# Fitting a nanobody to an Aeromonas tail fiber assembly protein

The surface this nanobody covers on its target, an Aeromonas tail fiber assembly protein, centers on a β-strand with an accessible backbone edge. Hydrophobic side chains lie along and beside the strand, and the surrounding loops add polar and charged groups.

Target sequence: MWARLNSSNIVEETVTMNPLNRYHEKLVFIECQNDVKVGWVFDGEFHPPEEKHQEPLIAAKIQLSDKIQLSDQIINIIKPAVDGGYAKPEHTQLLADWQRYRYELTLVPEQPDWPENPQWPTEPEKVI

Starting nanobody (VHH): EVQLVESGGGVVQPGGSLRLSCAASGFTFSPPFVYWYRQAAGIERELIASIIGYNVIKYADSVKGRFTISRDNSENTMYLQMNSLRAEDTGLYYCVKNRTYVYSPSDENLVWGQGTLVTVSS

Predicted starting complex, target first:
């Protein structure tokens, strides 16, 4: 993977194909590992950006989105086996726990202290 | 057609200084990436200094604090200022540039100079 830098050495774009002869010839691209993202900083190595001041609403929405994505990934892995009747017994309970957690996440934006002090439900065990 | 020519090598006493120059020619657009390597007799080449990205400068621990890499913004000339020279700095010094603004650690499309000899001896 390749990261395009701006003049402050911040990643503006990532591409999966060698950028040679595909972009304006003066654009700086540095080959990188697949975990590098837009907004990362280059100082000889690639680093995640330092956490910057964000509006509370934006920060809370990002946390909510990440938690829902994880819950959806876990549910999608185990639900077909539970529905098909061939899942291990512990996975039936695990599915129920993650489905409850996901539902509780959808209620977090309704809390009085949203978005500044959200109270997150307890995450179930990740036994896979 | 694309060439790098080093100059400024020579014989110097321990503790002395040298300034190496590297003139690039034949580039339509010279990328800002600059590297200096050295090679002592019987040893593999060592990367000692580089400029990559937008003025990100890195040095090998063996030369940090003693050597300074730079380049001329108006010409395709690159420099290595070497201070507090030691006998172990003796070797053949090469300047190196990328052909393009695309950098890869595994990229074999580098342009090498012929090298300039530095001898640090009493």
């Amino acid at each position: 993977m390749w990261a395009r830098l701006n003049s402050s050495n911040i990643v503006e774009e990532t591409v999966t194909m060698n950028p040679l002869n595909r972009y304006h010839e003066k654009l700086v691209f540095i080959e990188c590992q697949n975990d590098v993202k837009v907004g990362w900083v280059f100082d000889g190595e690639f680093h995640p950006p330092e956490e910057k001041h964000q509006e509370p609403l934006i920060a809370a929405k990002i946390q909510l989105s990440d938690k829902i994505q994880l819950s959806d990934q876990i549910i999608n892995i185990i639900k077909p086996a539970v529905d098909g009747g061939y899942a291990k017994p512990e996975h039936t309970q695990l599915l129920a726990d993650w489905q409850r957690y996901r539902y509780e996440l959808t209620l977090v934006p309704e809390q009085p202290d949203w978005p500044e002090n959200p109270q997150w439900p307890t995450e179930p065990e990740k036994v896979i | 057609e694309v060439q790098l020519v080093e100059s400024g090598g020579g014989v110097v006493q321990p503790g002395g200084s040298l300034r190496l120059s590297c003139a690039a020619s034949g580039f339509t657009f010279s990328p800002p990436f600059v590297y200096w390597y050295r090679q002592a007799a019987g040893i593999e080449r060592e990367l000692i200094a580089s400029i990559i990205g937008y003025n990100v400068i890195k040095y090998a621990d063996s030369v940090k604090g003693r050597f300074t890499i730079s380049r001329d913004n108006s010409e395709n000339t690159m420099y290595l200022q070497m201070n507090s020279l030691r006998a172990e700095d003796t070797g053949l010094y090469y300047c190196v540039k990328n052909r393009t603004y695309v950098y890869s650690p595994s990229d074999e499309n580098l342009v090498w100079g012929q090298g300039t000899l530095v001898t640090v001896s009493s």

Residues are numbered sequentially along each chain, not by an antibody convention. In the binder's CDR3, Y101 and Y103 pair through their backbones with the target strand at F29 and E31, while V102 rests against target P19, L20 and F29. In CDR2, Y54 lies among target L5, N6, S7, N9 and V28, and I52 and V56 cover target F42. CDR1 reaches target E25, K26 and V28.

All structures and binding outcomes here come from computation, not from experiment. Each variant is built from the best design so far, the incumbent, and compared with it.

## 1. Y101D and S106R

The CDR3 pair Y101D and S106R is computed to be unfavorable. Y101 lies against target E25, K26 and V28, whereas S106 has no consistent partner. The variant cannot be placed reliably on the target. Repulsion between aspartate and target E25 is plausible, but the arginine may also contribute.

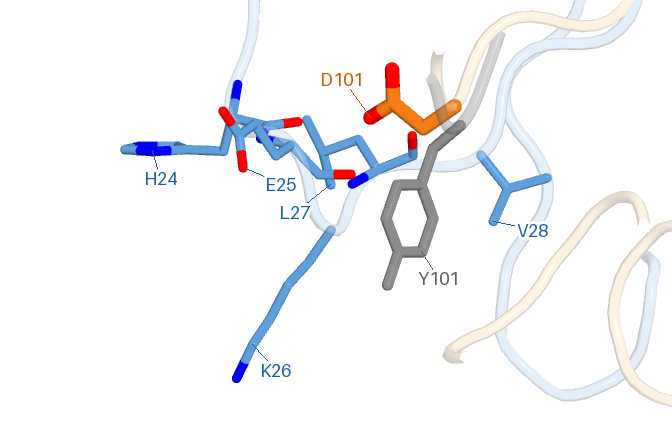
Y101D near target E25, K26 and V28, with the old side chain in gray, the new one in orange and target residues in blue. In every panel, a dashed line is a polar contact in that particular model; the text goes by what most predictions agree on, which may be fewer bonds.

## 2. V102K and S104Y

Combining V102K with S104Y is also computed to be unfavorable. In the incumbent, V102 occupies the nonpolar patch of target P19, L20 and F29, and S104 hydrogen-bonds to target E31. No dependable model of the new complex emerges. Either a charge on that patch or a bulky ring in place of serine could be responsible.

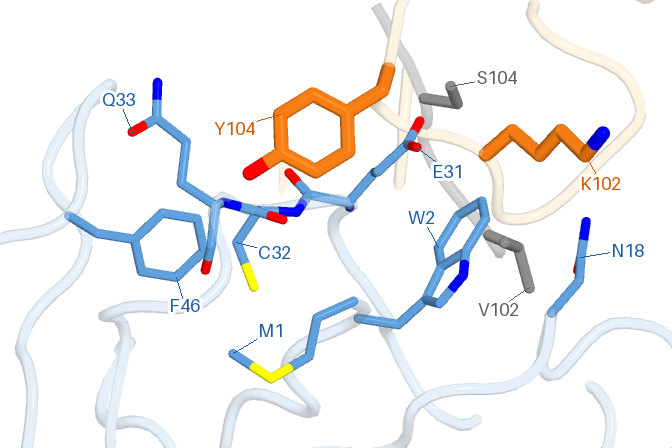
V102K and S104Y overlaid on the incumbent's pose, near target W2, N18, E31 and C32.

## 3. Y54E

In CDR2, Y54E is computed to be strongly unfavorable. The tyrosine spans target L5, N6, S7, N9 and V28, and with glutamate the binder's position becomes uncertain. A carboxylate is costly to remove from water and probably cannot replace a broad ring against target L5 and V28.

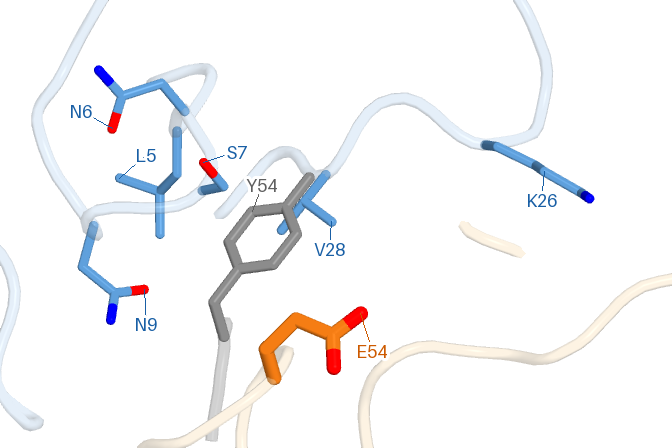
Y54E superimposed on the incumbent's pose, among target L5, N6, S7, N9 and V28.

## 4. F33L and V102M

Together, F33L and V102M are computed to be unfavorable. F33 in CDR1 contacts target V28, and V102 meets the patch around target L20. Both replacements are hydrophobic, yet the variant has no well-defined binding mode. Shape may therefore matter at one or both sites.

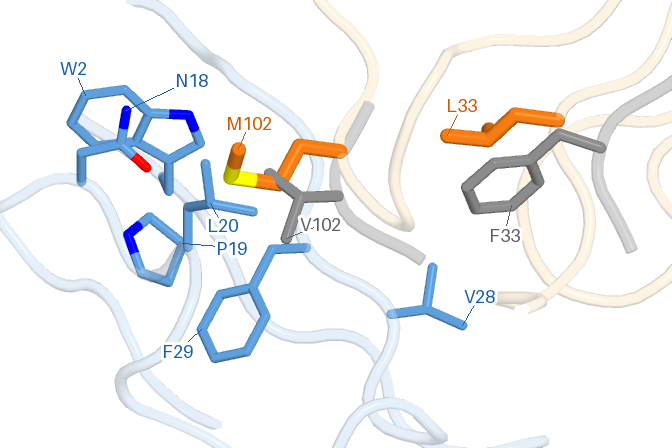
F33L and V102M with target P19, L20, V28 and F29.

## 5. K58N

The mutation K58N is computed to be neutral, so the starting design remains the incumbent. The CDR2 lysine rests against target G44, whereas asparagine only grazes target D43 and G44. Binder V56 also picks up a contact with target N9. The lysine's contribution appears small or easily offset.

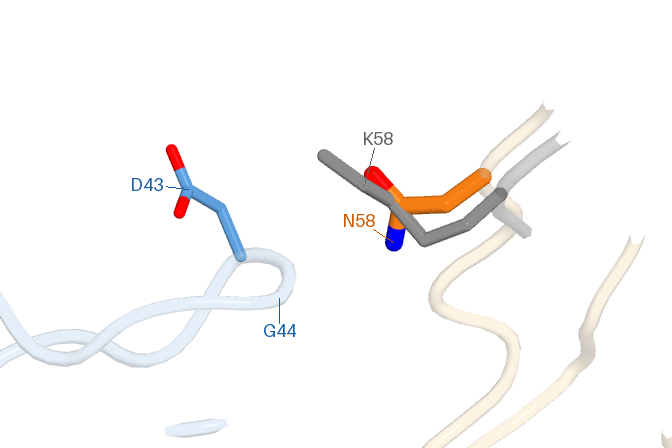
K58N beside target D43 and G44.

## 6. G53W

A strongly unfavorable result is computed for G53W. This CDR2 glycine sits just within reach of target L5, N9, V28, I30 and F42, and the tryptophan variant finds no convincing placement. Although the site might look like a hydrophobic cavity, the loop probably approaches too closely to admit an indole, or needs a backbone conformation that favors glycine.

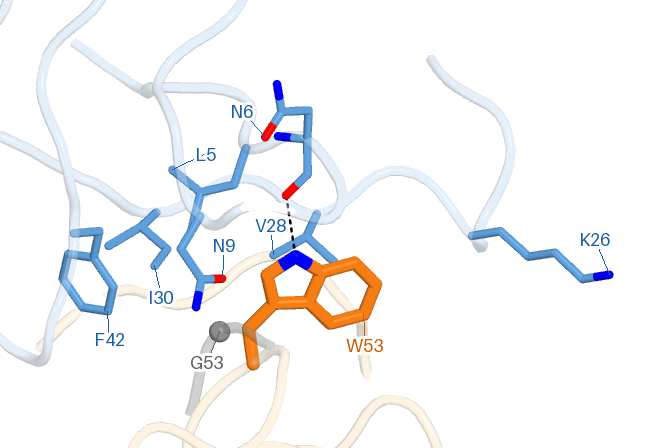
G53W amid target L5, N9, V28, I30 and F42.

## 7. F33Y and G53F

F33Y with G53F is likewise computed to be strongly unfavorable. One mutation adds a hydroxyl to the ring touching target V28, and the other again replaces the glycine with an aromatic residue. The binding geometry is unresolved. Crowding at position 53 would agree with variant 6, although an effect of F33Y cannot be excluded.

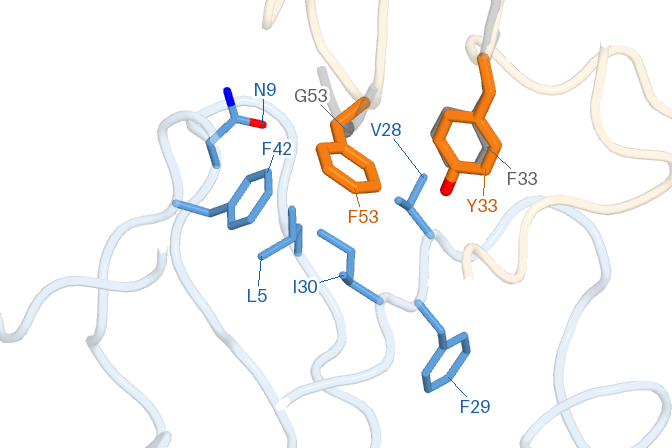
F33Y and G53F near target L5, V28, I30 and F42.

## 8. I52D

The single mutation I52D is computed to be highly unfavorable. Isoleucine supplies a nonpolar CDR2 surface against target F42, while aspartate leaves no trustworthy pose. The likely cost is lost hydrophobic packing together with a poorly solvated charge beside the ring.

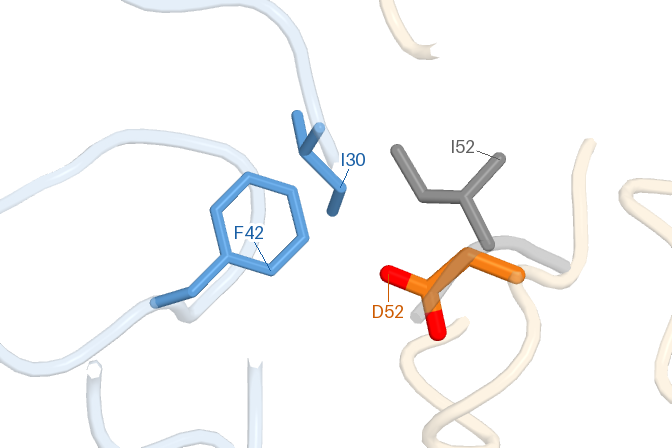
I52D laid onto the incumbent's pose, beside target I30 and F42.

## 9. Y101N

Y101N is computed to be favorable, and this variant becomes the incumbent. Asparagine preserves the contact with target V28 and the backbone pairing with target F29. Where tyrosine simply leans on target E25 and K26, asparagine hydrogen-bonds to their backbone.

A short amide seems well matched to this loop. The similarly sized aspartate of variant 1 has no side-chain hydrogen to donate, which may help explain the difference, though that variant also carries S106R.

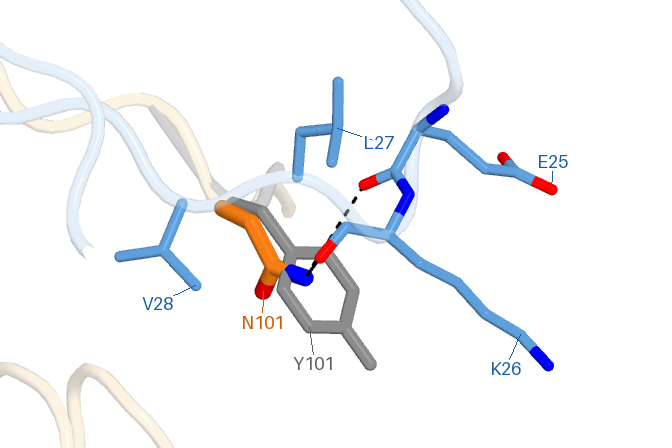
Y101N alongside target E25, K26, L27 and V28.

## 10. Y103R

Essentially no change is computed for Y103R, and it is not adopted here. Arginine makes the same backbone hydrogen bonds to target F29 and E31 as tyrosine. This CDR3 position appears to act mainly through its main chain.

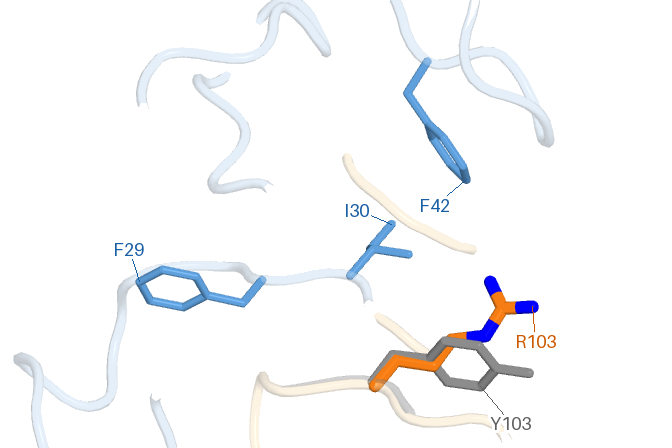
Y103R near target F29, I30 and F42.

## 11. Y54F

Y54F is computed to be neutral, leaving the incumbent in place. Phenylalanine retains the packing against target L5, N6, S7 and V28 and the backbone hydrogen bond to target N9, which it also lies against. Set beside Y54E, this suggests that the ring matters and the hydroxyl is dispensable.

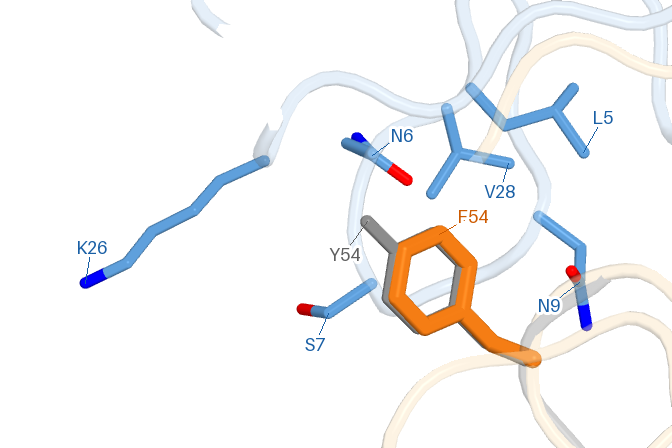
Y54F among target L5, N6, S7, N9 and V28.

## 12. N98R and Y103I

The combined effect of N98R and Y103I is computed to be neutral, and neither is kept. CDR3 position 98 makes no lasting contact as either residue. I103 maintains the backbone pairing with target F29 and E31 and adds packing against target I30, with no net benefit to the variant.

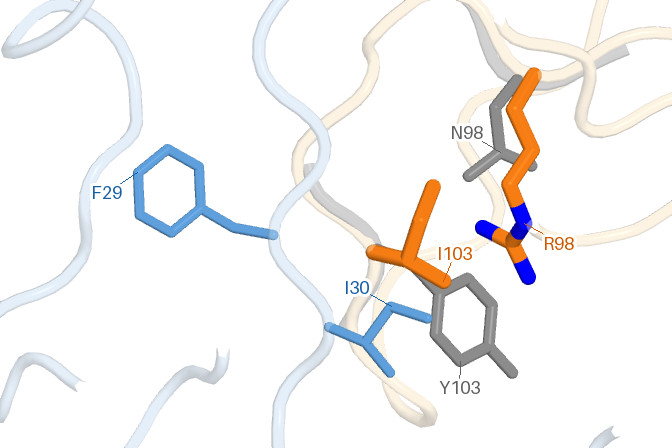
N98R and Y103I shown with target F29 and I30.

## 13. I52L and N101Y

Pairing I52L with N101Y is computed to be unfavorable. Leucine still contacts target F42. The restored tyrosine lies against target E25 and L27 but lacks the asparagine's hydrogen bonds to the loop backbone, while binder F29 gains contacts with target E25 and K26. Given variant 9, the reversion could account for the decline, and the separate effect of I52L is unknown.

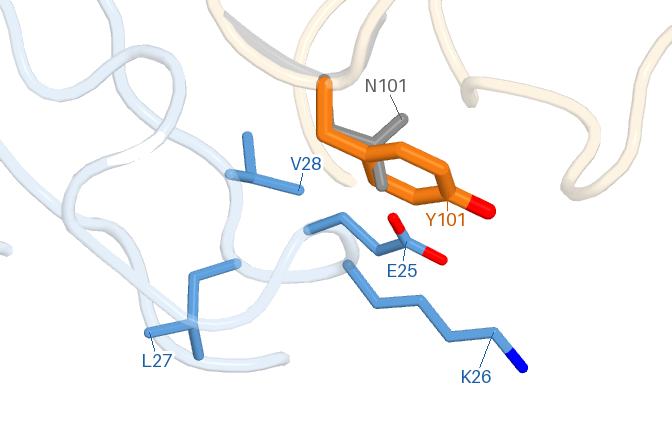
N101Y next to target E25, K26, L27 and V28.

## 14. P105F

A favorable result is computed for P105F, which joins Y101N in the incumbent. Proline at this CDR3 position contacts target E31. Phenylalanine contacts both E31 and C32 of the target and forms a backbone hydrogen bond to E31. Neighboring binder S104 leaves target E31 and hydrogen-bonds to target W2 instead.

Replacing proline frees a backbone NH, and the larger side chain reaches farther along the strand. Either feature, or the rearranged serine, may contribute.

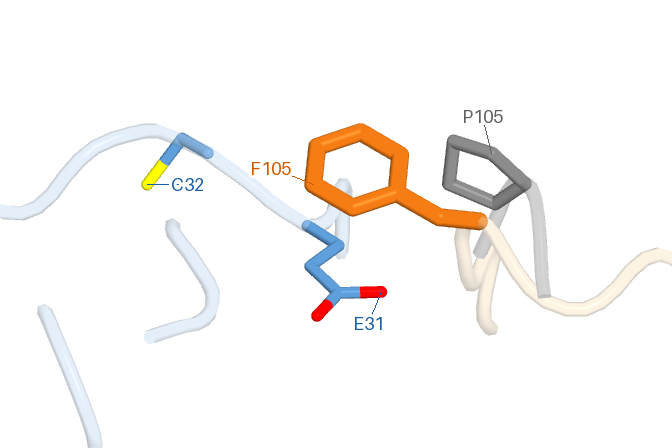
P105F beside target E31 and C32.

## 15. V102W

V102W is computed to be strongly unfavorable. Tryptophan keeps the valine's contacts with target P19, L20 and F29 and extends to target W2 and N18, while binder S104 regains its bond to target E31. However, binder P32 and N101 lose contact with target V28, and binder F33 with target I30. The large ring seems to gain local contacts at the expense of the fit along the central strand.

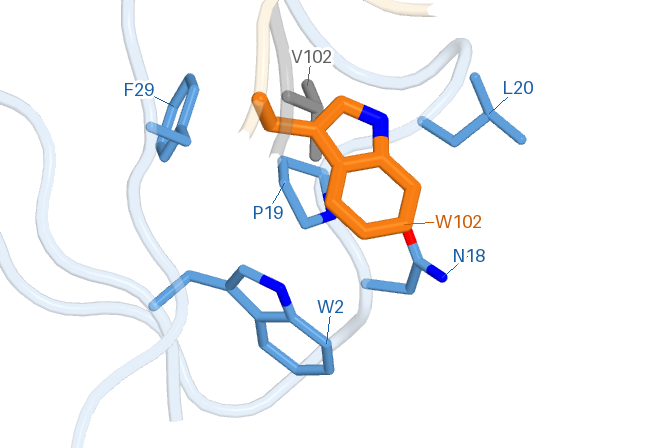
V102W with target W2, N18, P19, L20 and F29.

## 16. V56K

For V56K, the computed effect is highly unfavorable. The CDR2 valine sits against target F42 and D43, whereas lysine only brushes target N9 and D43. Binder N101 loses its hydrogen bond to target K26 and its contact with target V28, and binder S104 loses its bond to target W2. New contacts from binder F33, I52 and N101 evidently do not compensate. Despite the nearby acid, this site seems to prefer compact nonpolar packing to a positive charge.

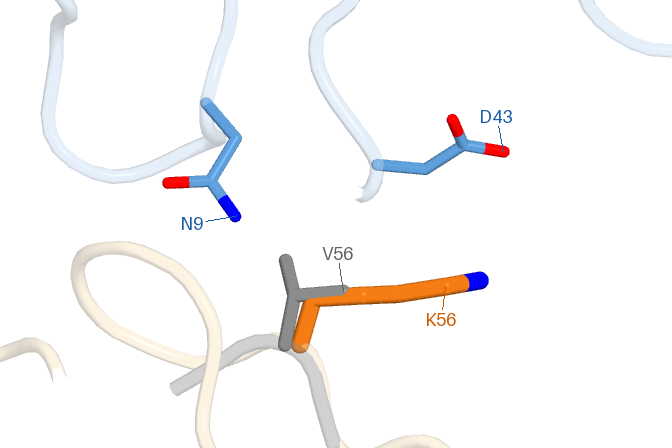
V56K near target N9 and D43, with the old binder overlaid on the new pose.

## 17. Y54F and Y103R

Introduced together, Y54F and Y103R are computed to be favorable, and both enter the incumbent. F54 keeps the tyrosine's contacts. R103 preserves the backbone pairing but gives up packing against target I30, and binder F29 gains a contact with target E25.

These small shifts do not clearly explain the gain. Each mutation is neutral alone in a design lacking P105F, so the benefit may depend on their combination or on the changed background.

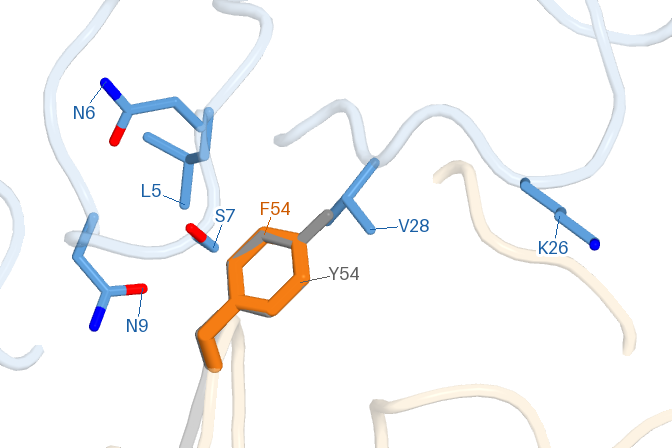
Y54F surrounded by target L5, N6, S7, N9 and V28.

## 18. F105L

F105L is computed to be unfavorable, so phenylalanine stays. Leucine retains both the backbone hydrogen bond and the packing with target E31 but no longer reaches target C32. The value of F105 therefore seems to include its ring, beyond the removal of proline.

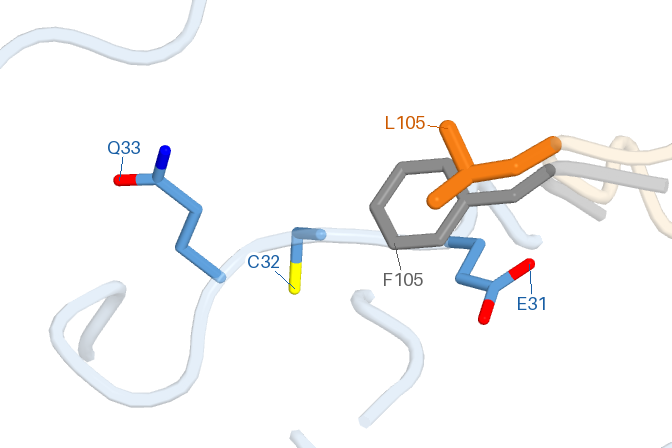
F105L near target E31, C32 and Q33.

## The resulting design

The best design carries Y54F, Y101N, Y103R and P105F. It is computed to be far more favorable than the starting nanobody, and its interface is predicted with moderate confidence.

Final sequence: EVQLVESGGGVVQPGGSLRLSCAASGFTFSPPFVYWYRQAAGIERELIASIIGFNVIKYADSVKGRFTISRDNSENTMYLQMNSLRAEDTGLYYCVKNRTNVRSFSDENLVWGQGTLVTVSS

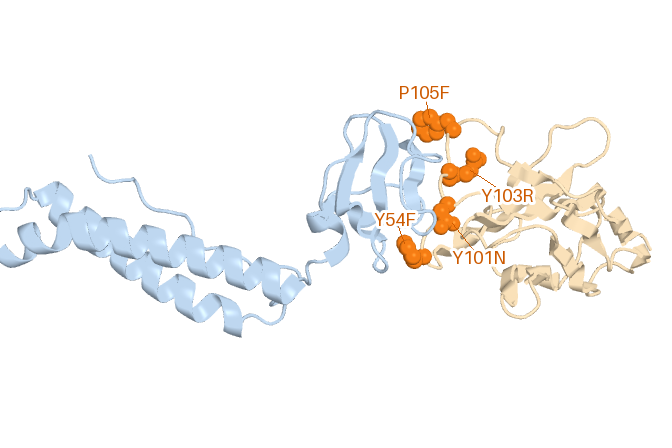
The whole final complex, with the target in pale blue, the binder in pale orange and the side chains of Y54F, Y101N, Y103R and P105F as orange spheres.

## What this target wants from a binder

The predictions favor a CDR3 whose backbone pairs with target F29 and E31. Along that binder segment, they prefer asparagine at 101 to bond with the backbone of target E25 and K26, a compact valine at 102 against target P19, L20 and F29, and phenylalanine at 105 to reach target C32. Position 103 maintains the pairing as tyrosine, isoleucine or arginine.

In CDR2, they favor branched hydrophobic residues at 52 and 56 over target F42, glycine at 53, and an aromatic ring at 54 beside target L5 and V28. Position 58 appears less demanding.

The changes to avoid, because they weaken predicted binding most, are an acid at binder position 52 or 54, lysine at 56, and a bulky ring at 53 or 102.